An arginine on a helix of the target, with a phenylalanine right beside it, is the landmark of this site, offering a positive charge next to an aromatic ring. The target is a bacterial MEKHLA domain-containing protein, and the binder is a 65-residue minibinder with three helices. All structures and outcomes here are computed, with each effect on binding inferred from a model of the complex and never measured.

Target sequence: MSLKNEHILLKQIDDCFLALNGKKLPSPPNISDRYQWLHENAPYSILAQNANVDSYFIYANKYALSCFKYSKEEILSIPSRFSAAIENRHERDLLFNKVAIEGIVYNYKGERVDKFENSFTIHDTIVWQLQNSNGDVWGQGALFWREEKQRPDWYFDV

Starting binder: MKKRKFTDEEQDELFKIFKKMPNEEVQKLFIKLMNADRNGASEEELKELAKEFKKQAEEYKKKKQ

Structure prediction before any mutation:
Amino acid sequence: MSLKNEHILLKQIDDCFLALNGKKLPSPPNISDRYQWLHENAPYSILAQNANVDSYFIYANKYALSCFKYSKEEILSIPSRFSAAIENRHERDLLFNKVAIEGIVYNYKGERVDKFENSFTIHDTIVWQLQNSNGDVWGQGALFWREEKQRPDWYFDV
Amino acid sequence: MKKRKFTDEEQDELFKIFKKMPNEEVQKLFIKLMNADRNGASEEELKELAKEFKKQAEEYKKKKQ
């Protein structure tokens, strides 16, 4: 996927977040290229999957790739369920059912697994529906943090 | 839109092999196989790709023993 196409998709993900959350994905003020920063430099993961029954990842920022230990080509080629160990997939399914009903879910905490089967906790997770202007759902977006440390001040504007 | 022919169980088994393979060429075959399945490739094409993936994974393991 070209850099321009990644930024177009990231803008669509962000627009859906804005529509449901009331504010755009968090970033420091006065960023000259906000979508470049969100993709390359954000200290939190941004992910998206398509709405297929057999759902696949369609977007991952640099931070997400580092958490899951996949290359970009790899993560975009695997079913999104592979991000959770088999024993955690039911809980993950319940999360997405809740998102379908509520549109956006906040404060989720869960277990995920990287390429090498190392488990890690995702903290302060937000998951939201990705919808077009007609209301057709085309996927789900997610953001999460790896740590329970204090968030940057600019994050609280969410 | 459900184009794929591998079951979840078959995908999980192929994925186990992939996770144990540090070799980039073997990993690229896995990616090719997964993309072929999701894009509706024929059962015969998928069998050939899976066979090649497993063969290359096994050959890599023998060289590393």

The landmark pair is the target's Arg81 and Phe82, which face the binder's first helix. The second helix lies along the target from Glu73 to Pro79. Each step makes several swaps in the binder and is compared with the working design, the best one so far.

What happens with Asp12Glu/Gln27Arg/Lys63Ala, one swap in each helix? The variant ranks far better and becomes the working design. Glu12 keeps the aspartate's salt bridges to the target's Arg81 and Arg89, and its longer side chain also rests against Phe82. Arg27 settles against the target's Glu74, which glutamine only grazed, and the binder's Phe30 now meets the target's Ile78. Position 63 stays off the interface. Extra reach with suitable charges may explain the gain, though no swap is tested alone.

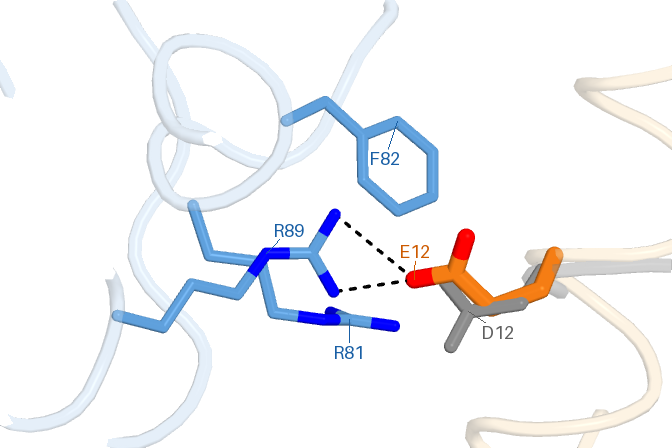
Asp12Glu beside the target's Arg81, Phe82 and Arg89, with the old side chain gray, the new one orange and target residues blue. Each close-up shows one of several predicted models, with close polar atoms joined by dashes; the description keeps to bonds found in a majority of the models.

How does the first helix take Glu10Gln/Gln11Glu/Phe15His? Binding is predicted to weaken greatly, and the swaps are dropped. Gln11 had hydrogen-bonded to the target's Tyr56 and Arg81, Phe15 had leaned on its Tyr70 and Phe82, and Glu10 had no lasting contact. The variant cannot be placed reliably, so its new contacts are unknown.

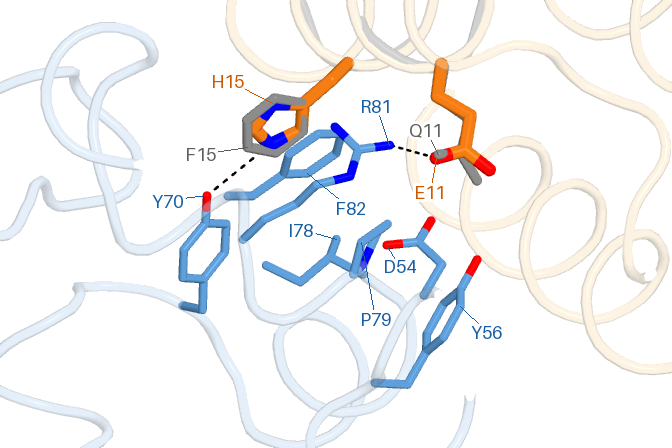
Gln11Glu and Phe15His, with target residues including Tyr56, Tyr70, Arg81 and Phe82.

And Met1Gln/Gln11Glu/Phe15His, with the extra swap in the binder's opening loop? This too ranks far lower, again without a dependable pose. Met1 had no regular partner on the target. Suspicion falls on the shared pair, which alters a hydrogen-bonding amide and an aromatic contact together, but neither swap can be blamed individually.

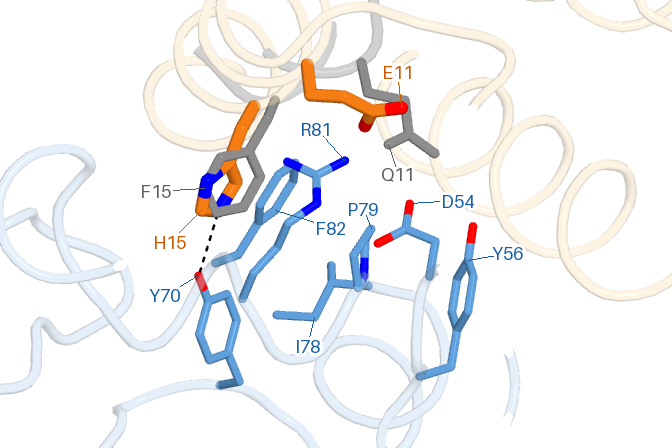
Phe15His and Gln11Glu near the target's Tyr56, Tyr70, Arg81 and Phe82.

What comes of Lys2Asp/Phe15His/Lys19Arg, in the opening loop and first helix? These swaps are predicted to improve binding and are carried forward. His15 still touches the target's Phe82 and now hydrogen-bonds to Tyr70, as a ring with polar nitrogens can. Arg19 keeps the salt bridge to the target's Glu117 and adds contact with Lys115, while the binder's Phe18 gains Tyr70. These additions apparently outweigh Asp2 approaching the target's like-charged Asp54 and the binder's Asn35 losing a hydrogen bond to Ser77. Histidine at 15 is evidently workable in this setting.

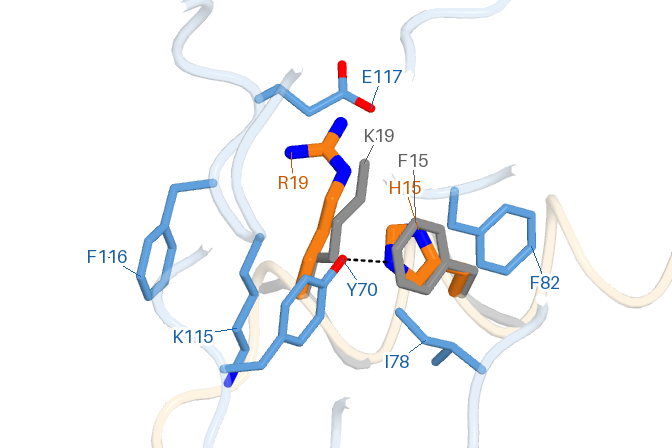
Phe15His and Lys19Arg, with the target's Tyr70, Phe82, Lys115 and Glu117.

Where does Gln11Leu/Asn35Ser/Arg38Tyr, spanning the first two helices, leave the design? It ranks far worse, and the model finds no convincing placement. Leucine cannot make Gln11's hydrogen bonds to the target's Tyr56 and Arg81. Arg38 had lain against Tyr56 and hydrogen-bonded to the target's backbone at Leu76, an arrangement tyrosine may not reproduce. Asn35 had only brushed the target, so the other losses seem likelier causes.

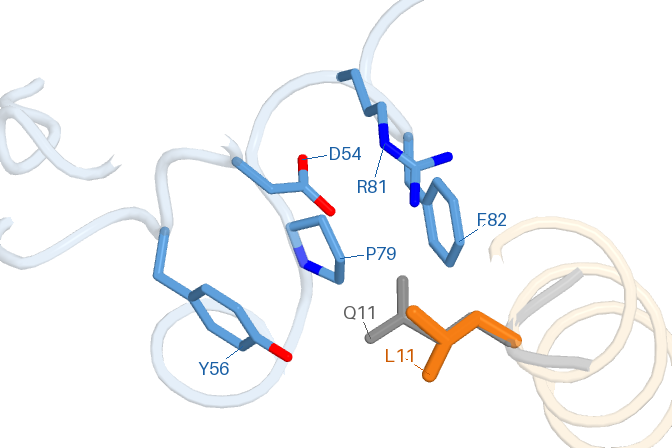
Gln11Leu among the target's Asp54, Tyr56, Pro79, Arg81 and Phe82.

What is the effect of Gln11Tyr/Glu12Tyr/Ile31Leu? Predicted binding is severely impaired, and the pose becomes uncertain. Bulky neutral rings replace the side chains that bonded to the target's Arg81, removing Glu12's charge pairing there and with Arg89. In the second helix, leucine also reshapes Ile31's fit against the target's Glu73, Glu74 and Ser77.

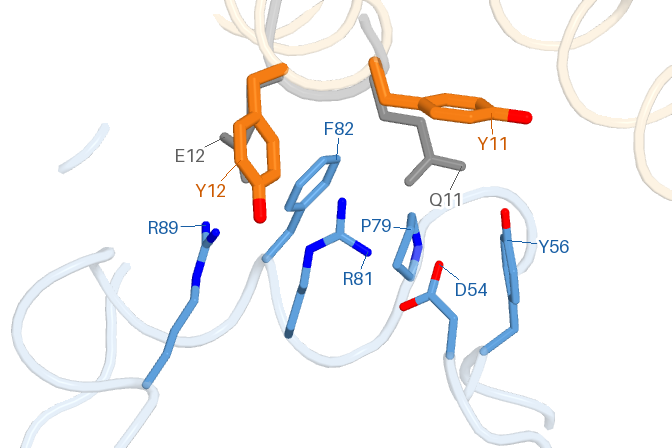
Glu12Tyr and Gln11Tyr, laid onto the earlier design's pose, near the target's Tyr56, Arg81, Phe82 and Arg89.

How does Asp2Arg/Glu12Ile/His15Leu fare? It ranks much lower, with no trustworthy pose. Arginine at 2 might be expected to suit the target's Asp54, but the aliphatic replacements can supply neither Glu12's salt bridges nor His15's hydrogen bond to the target's Tyr70. Greasy side chains alone may be a poor match around the target's Phe82, whose neighbours are polar.

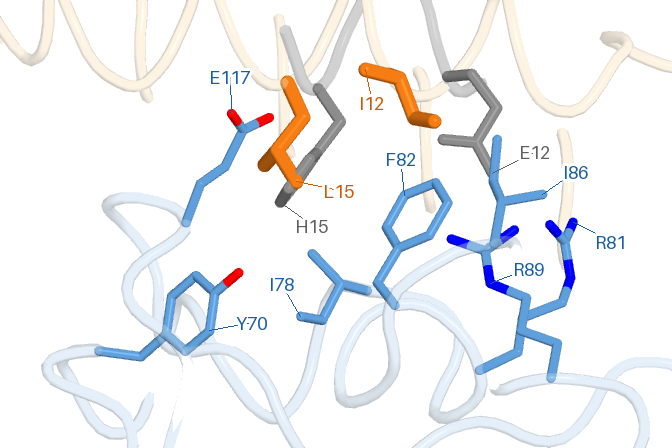
Glu12Ile and His15Leu, with the target's Tyr70, Arg81, Phe82 and Arg89.

What about Glu12Gln/Phe18Met/Phe30Tyr? The model predicts much weaker binding and cannot settle on a placement. Glutamine keeps Glu12's size but lacks its charge for the target's arginines. Methionine removes the ring that lay against the target's Tyr70, Glu74 and Lys115, and tyrosine adds a hydroxyl to the second-helix ring that met Ile78. Their separate effects are unresolved.

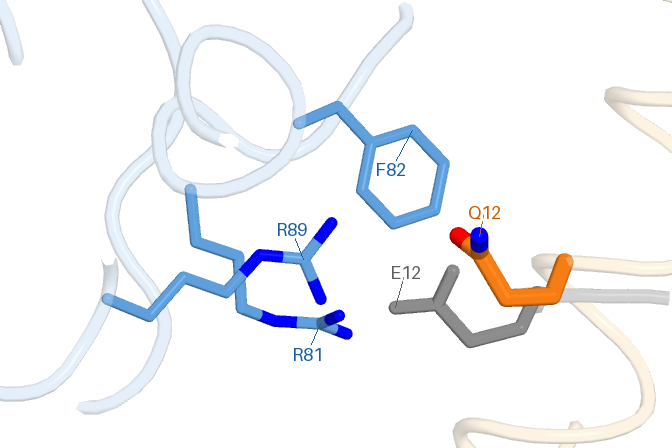
Glu12Gln beside the target's Arg81, Phe82 and Arg89.

What does Lys3Leu/Gln11Glu/Phe30Tyr do? It ranks higher and becomes the working design. Glu11 trades glutamine's hydrogen bonds for a salt bridge to the target's Arg81 and contact with Phe82, despite nearing the acidic Asp54. The binder's Asp8 also gains close contact with Arg81, Tyr30 stays on the target's Ile78, and loop position 3 remains out of contact. Added negative charge around Arg81 is a plausible benefit. Yet Glu11 and His15 now coexist after twice ranking far lower together, so the surrounding sequence seems to matter in ways the contacts do not explain.

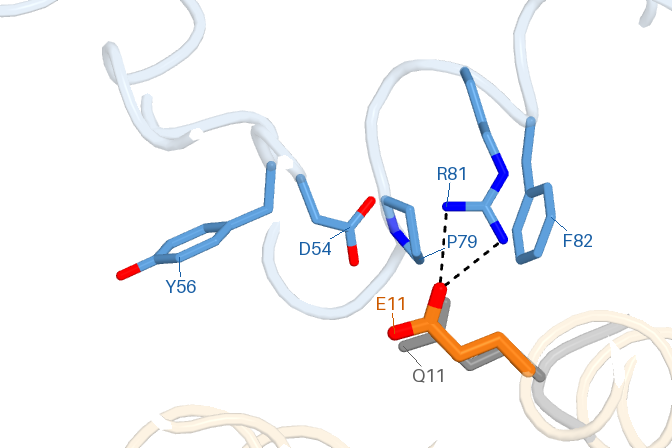
Gln11Glu with the target's Asp54, Tyr56, Pro79, Arg81 and Phe82.

How does the binder respond to Asp2Asn/Arg4Tyr/Arg27Gly? It ranks far worse. Arg4, in the opening loop, had formed a salt bridge with the target's Asp54, and Arg27 had by now formed one with Glu74. None of the new residues holds on to the target, although the binder's His15 gains packing against Tyr70. The lost charge pairs probably matter more than Asp2's faint contact, and glycine may also loosen the second helix.

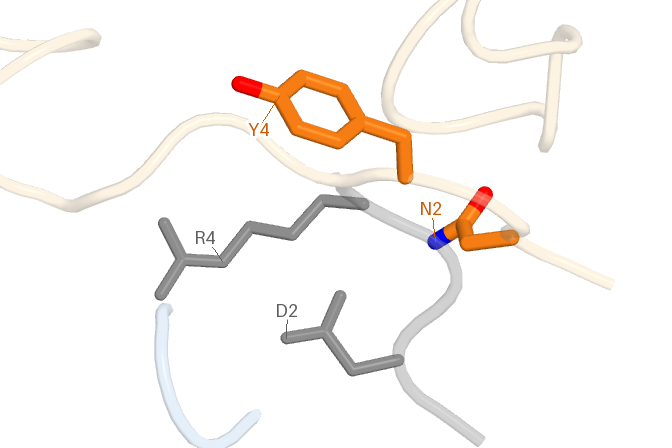
Arg4Tyr and Asp2Asn, with the old binder laid onto the new pose and no target residue near enough to draw.

What follows from Phe6Leu/Asn35His/Gln56Ala, in the binder's opening loop, second helix and third helix? The set is predicted to impair binding greatly. His35 nonetheless gains a hydrogen bond to the target's Ser77, which asparagine only skimmed, and the binder's Asp2 meets the target's Asn52. Binder positions 6 and 56 have no lasting contact before or after. The contacts leave this drop unexplained.

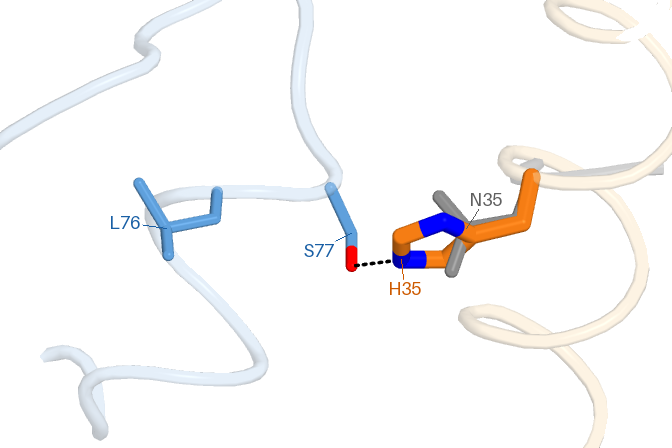
Asn35His next to the target's Leu76 and Ser77.

Does Met1Gln/Phe6Leu/Glu10Gln, near the start of the chain, make a difference? It ranks about the same, and the working design stays. Gln1 just grazes the target's Asn52, while positions 6 and 10 remain off the interface. This tolerance suggests that Phe6Leu was not the main trouble in the previous step.

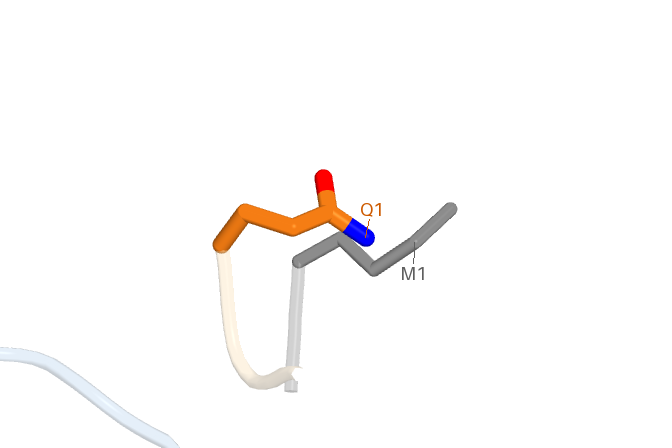
Met1Gln, with no target residue close enough to be shown.

What is the result of Arg4Lys/His15Tyr/Met34His? Binding is predicted to weaken sharply, with no reliable pose to inspect. Lysine keeps the charge that paired with the target's Asp54 but has less reach. Tyrosine may be too long for His15's place by the target's Tyr70 and Phe82. In the second helix, a rigid polar ring replaces the flexible methionine that lay against the target's Ser77 and Pro79.

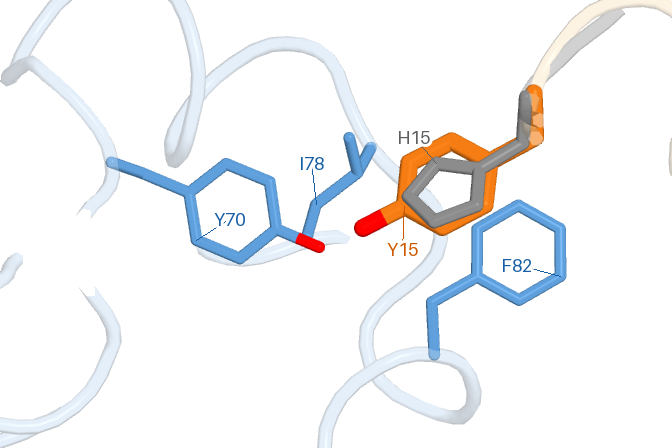
His15Tyr, laid onto the earlier design's pose, with the target's Tyr70, Ile78 and Phe82.

How do Glu11Leu/Glu12Gln/His15Trp play out along the first helix? They rank far lower, and the binder's placement is doubtful. Both glutamates lose the charge that paired with the target's Arg81, and tryptophan brings a much larger ring to the spot beside Tyr70. Lost attraction, crowding or both could be responsible.

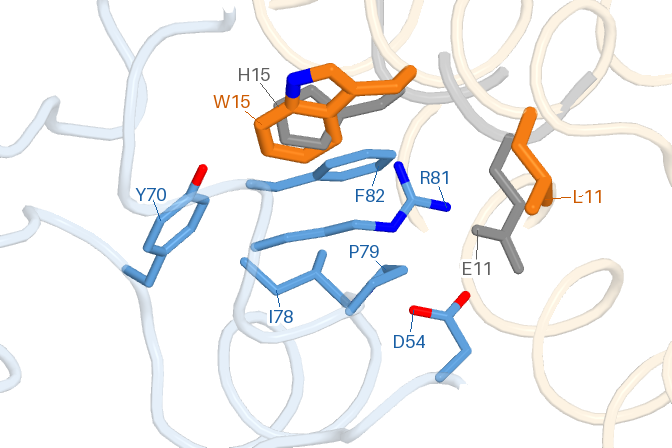
His15Trp and Glu11Leu near the target's Tyr70, Arg81 and Phe82.

What of Asp8Asn/His15Asn/Arg27Lys? The variant ranks much worse and has no convincing pose. Asn8 cannot keep the first helix's salt bridge from that position to the target's Arg81. Asn15 can hydrogen-bond but has no ring to lay against Phe82, and Lys27 may pair differently with the target's Glu74. Swaps that look conservative can still remove useful chemistry.

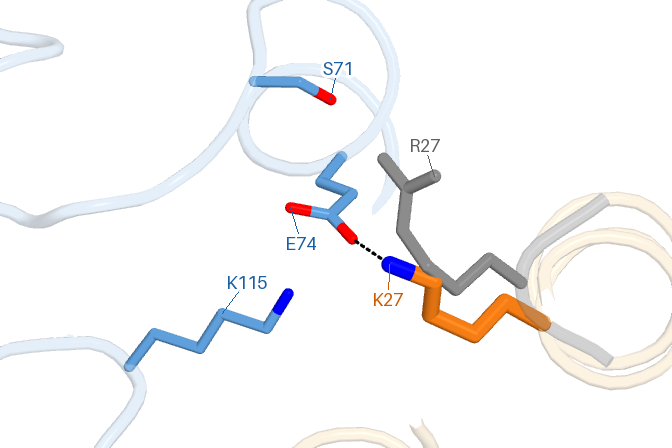
Arg27Lys with the target's Ser71, Glu74 and Lys115.

Where do Asp8Glu/Phe18Val/Ile31His lead? They are predicted to impair binding heavily, leaving the pose unresolved. Glu8 keeps its charge but lengthens a side chain already snug against the target's Arg81. Valine is probably too small to cover Phe18's patch on the target's Tyr70, Glu74 and Lys115, and histidine puts a polar ring where Ile31 fitted against Glu73, Glu74 and Ser77.

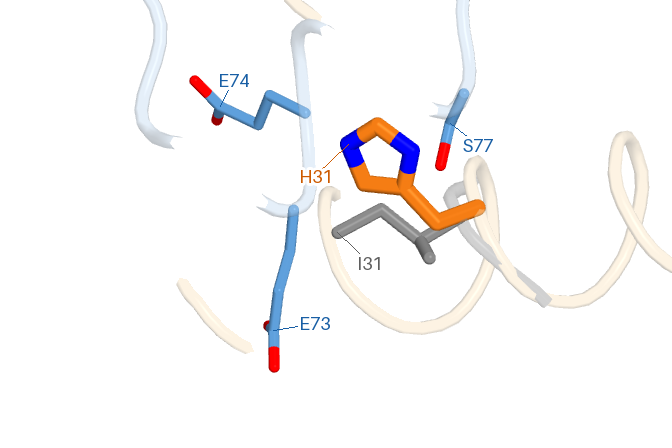
Ile31His, laid onto the earlier design's pose, by the target's Glu73, Glu74 and Ser77.

How does Phe18Leu/Arg19Gln/Asn35Asp compare? It ranks far lower, without a credible placement. Position 18 again loses its ring, and Gln19 cannot form a salt bridge with Glu117 on the target's strand. Asp35 adds charge where the binder only brushed the target's Leu76 and Ser77. Any of these may contribute.

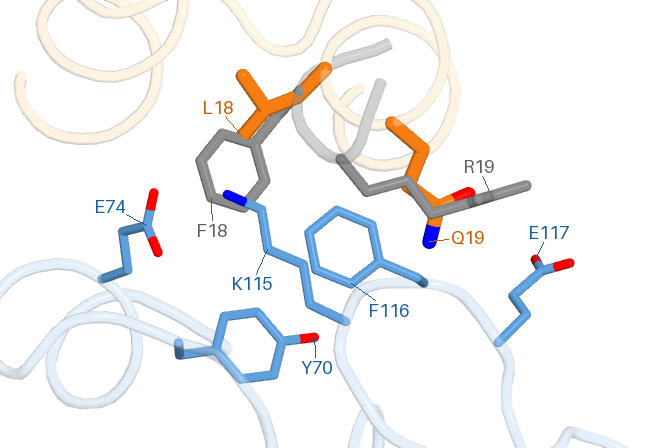
Arg19Gln and Phe18Leu, laid onto the earlier design's pose, with the target's Tyr70, Glu74, Lys115 and Glu117.

What happens with Met1Gln/Asp2Ser/His15Phe? Predicted binding is much weaker, and the pose is uncertain. The loop swaps alter residues with little or no target contact, while phenylalanine gives up His15's hydrogen bond to the target's Tyr70. That loss is a candidate cause, but earlier designs accommodated Phe15, so any preference for histidine probably depends on its neighbours.

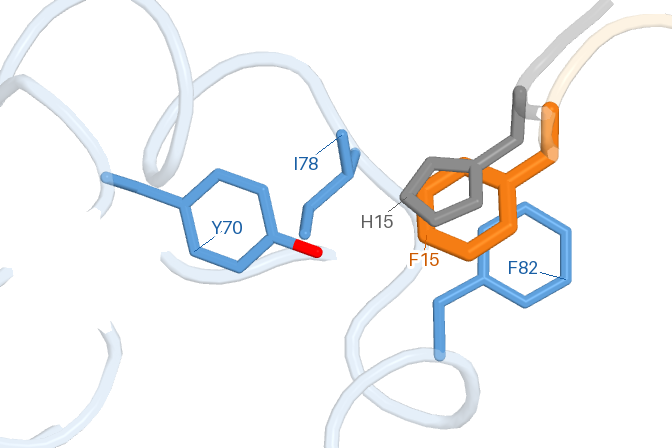
His15Phe among the target's Tyr70, Ile78 and Phe82.

The best design overall carries Lys2Asp/Lys3Leu/Gln11Glu/Asp12Glu/Phe15His/Lys19Arg/Gln27Arg/Phe30Tyr/Lys63Ala. It ranks far better than the start, and its interface is predicted with confidence.

Final binder: MDLRKFTDEEEEELHKIFRKMPNEEVRKLYIKLMNADRNGASEEELKELAKEFKKQAEEYKKAKQ

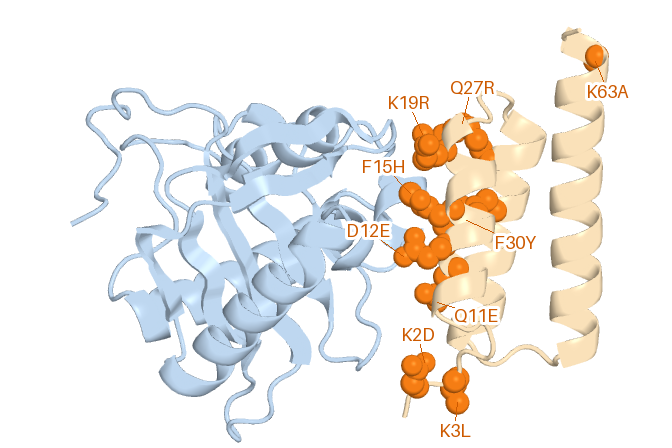
The whole final complex, with the target pale blue, the binder pale orange and side chains that differ from the start as orange spheres.

The predictions favor a binder that gathers acidic side chains around the target's Arg81: Asp8, Glu11 and Glu12, the last also reaching Arg89. Beside them, they favor a compact, hydrogen-bonding ring, His15, against the target's Tyr70 and Phe82, and an aromatic Phe18 over Tyr70, Glu74 and Lys115. Binder arginines at 4, 19 and 27 answer the target's Asp54, Glu117 and Glu74. On the second helix, Tyr30, Ile31 and Met34 cover the target from Glu73 to Pro79, while Arg38 holds Tyr56 and the Leu76 backbone.

Binder positions 1, 6 and 10 appear more forgiving. The predictions argue against neutralizing the acidic cluster, removing the arginines' charge, enlarging the ring at 15 or losing the ring at 18. Because the swaps always came in groups, each of these preferences is an inference that may shift with the rest of the sequence.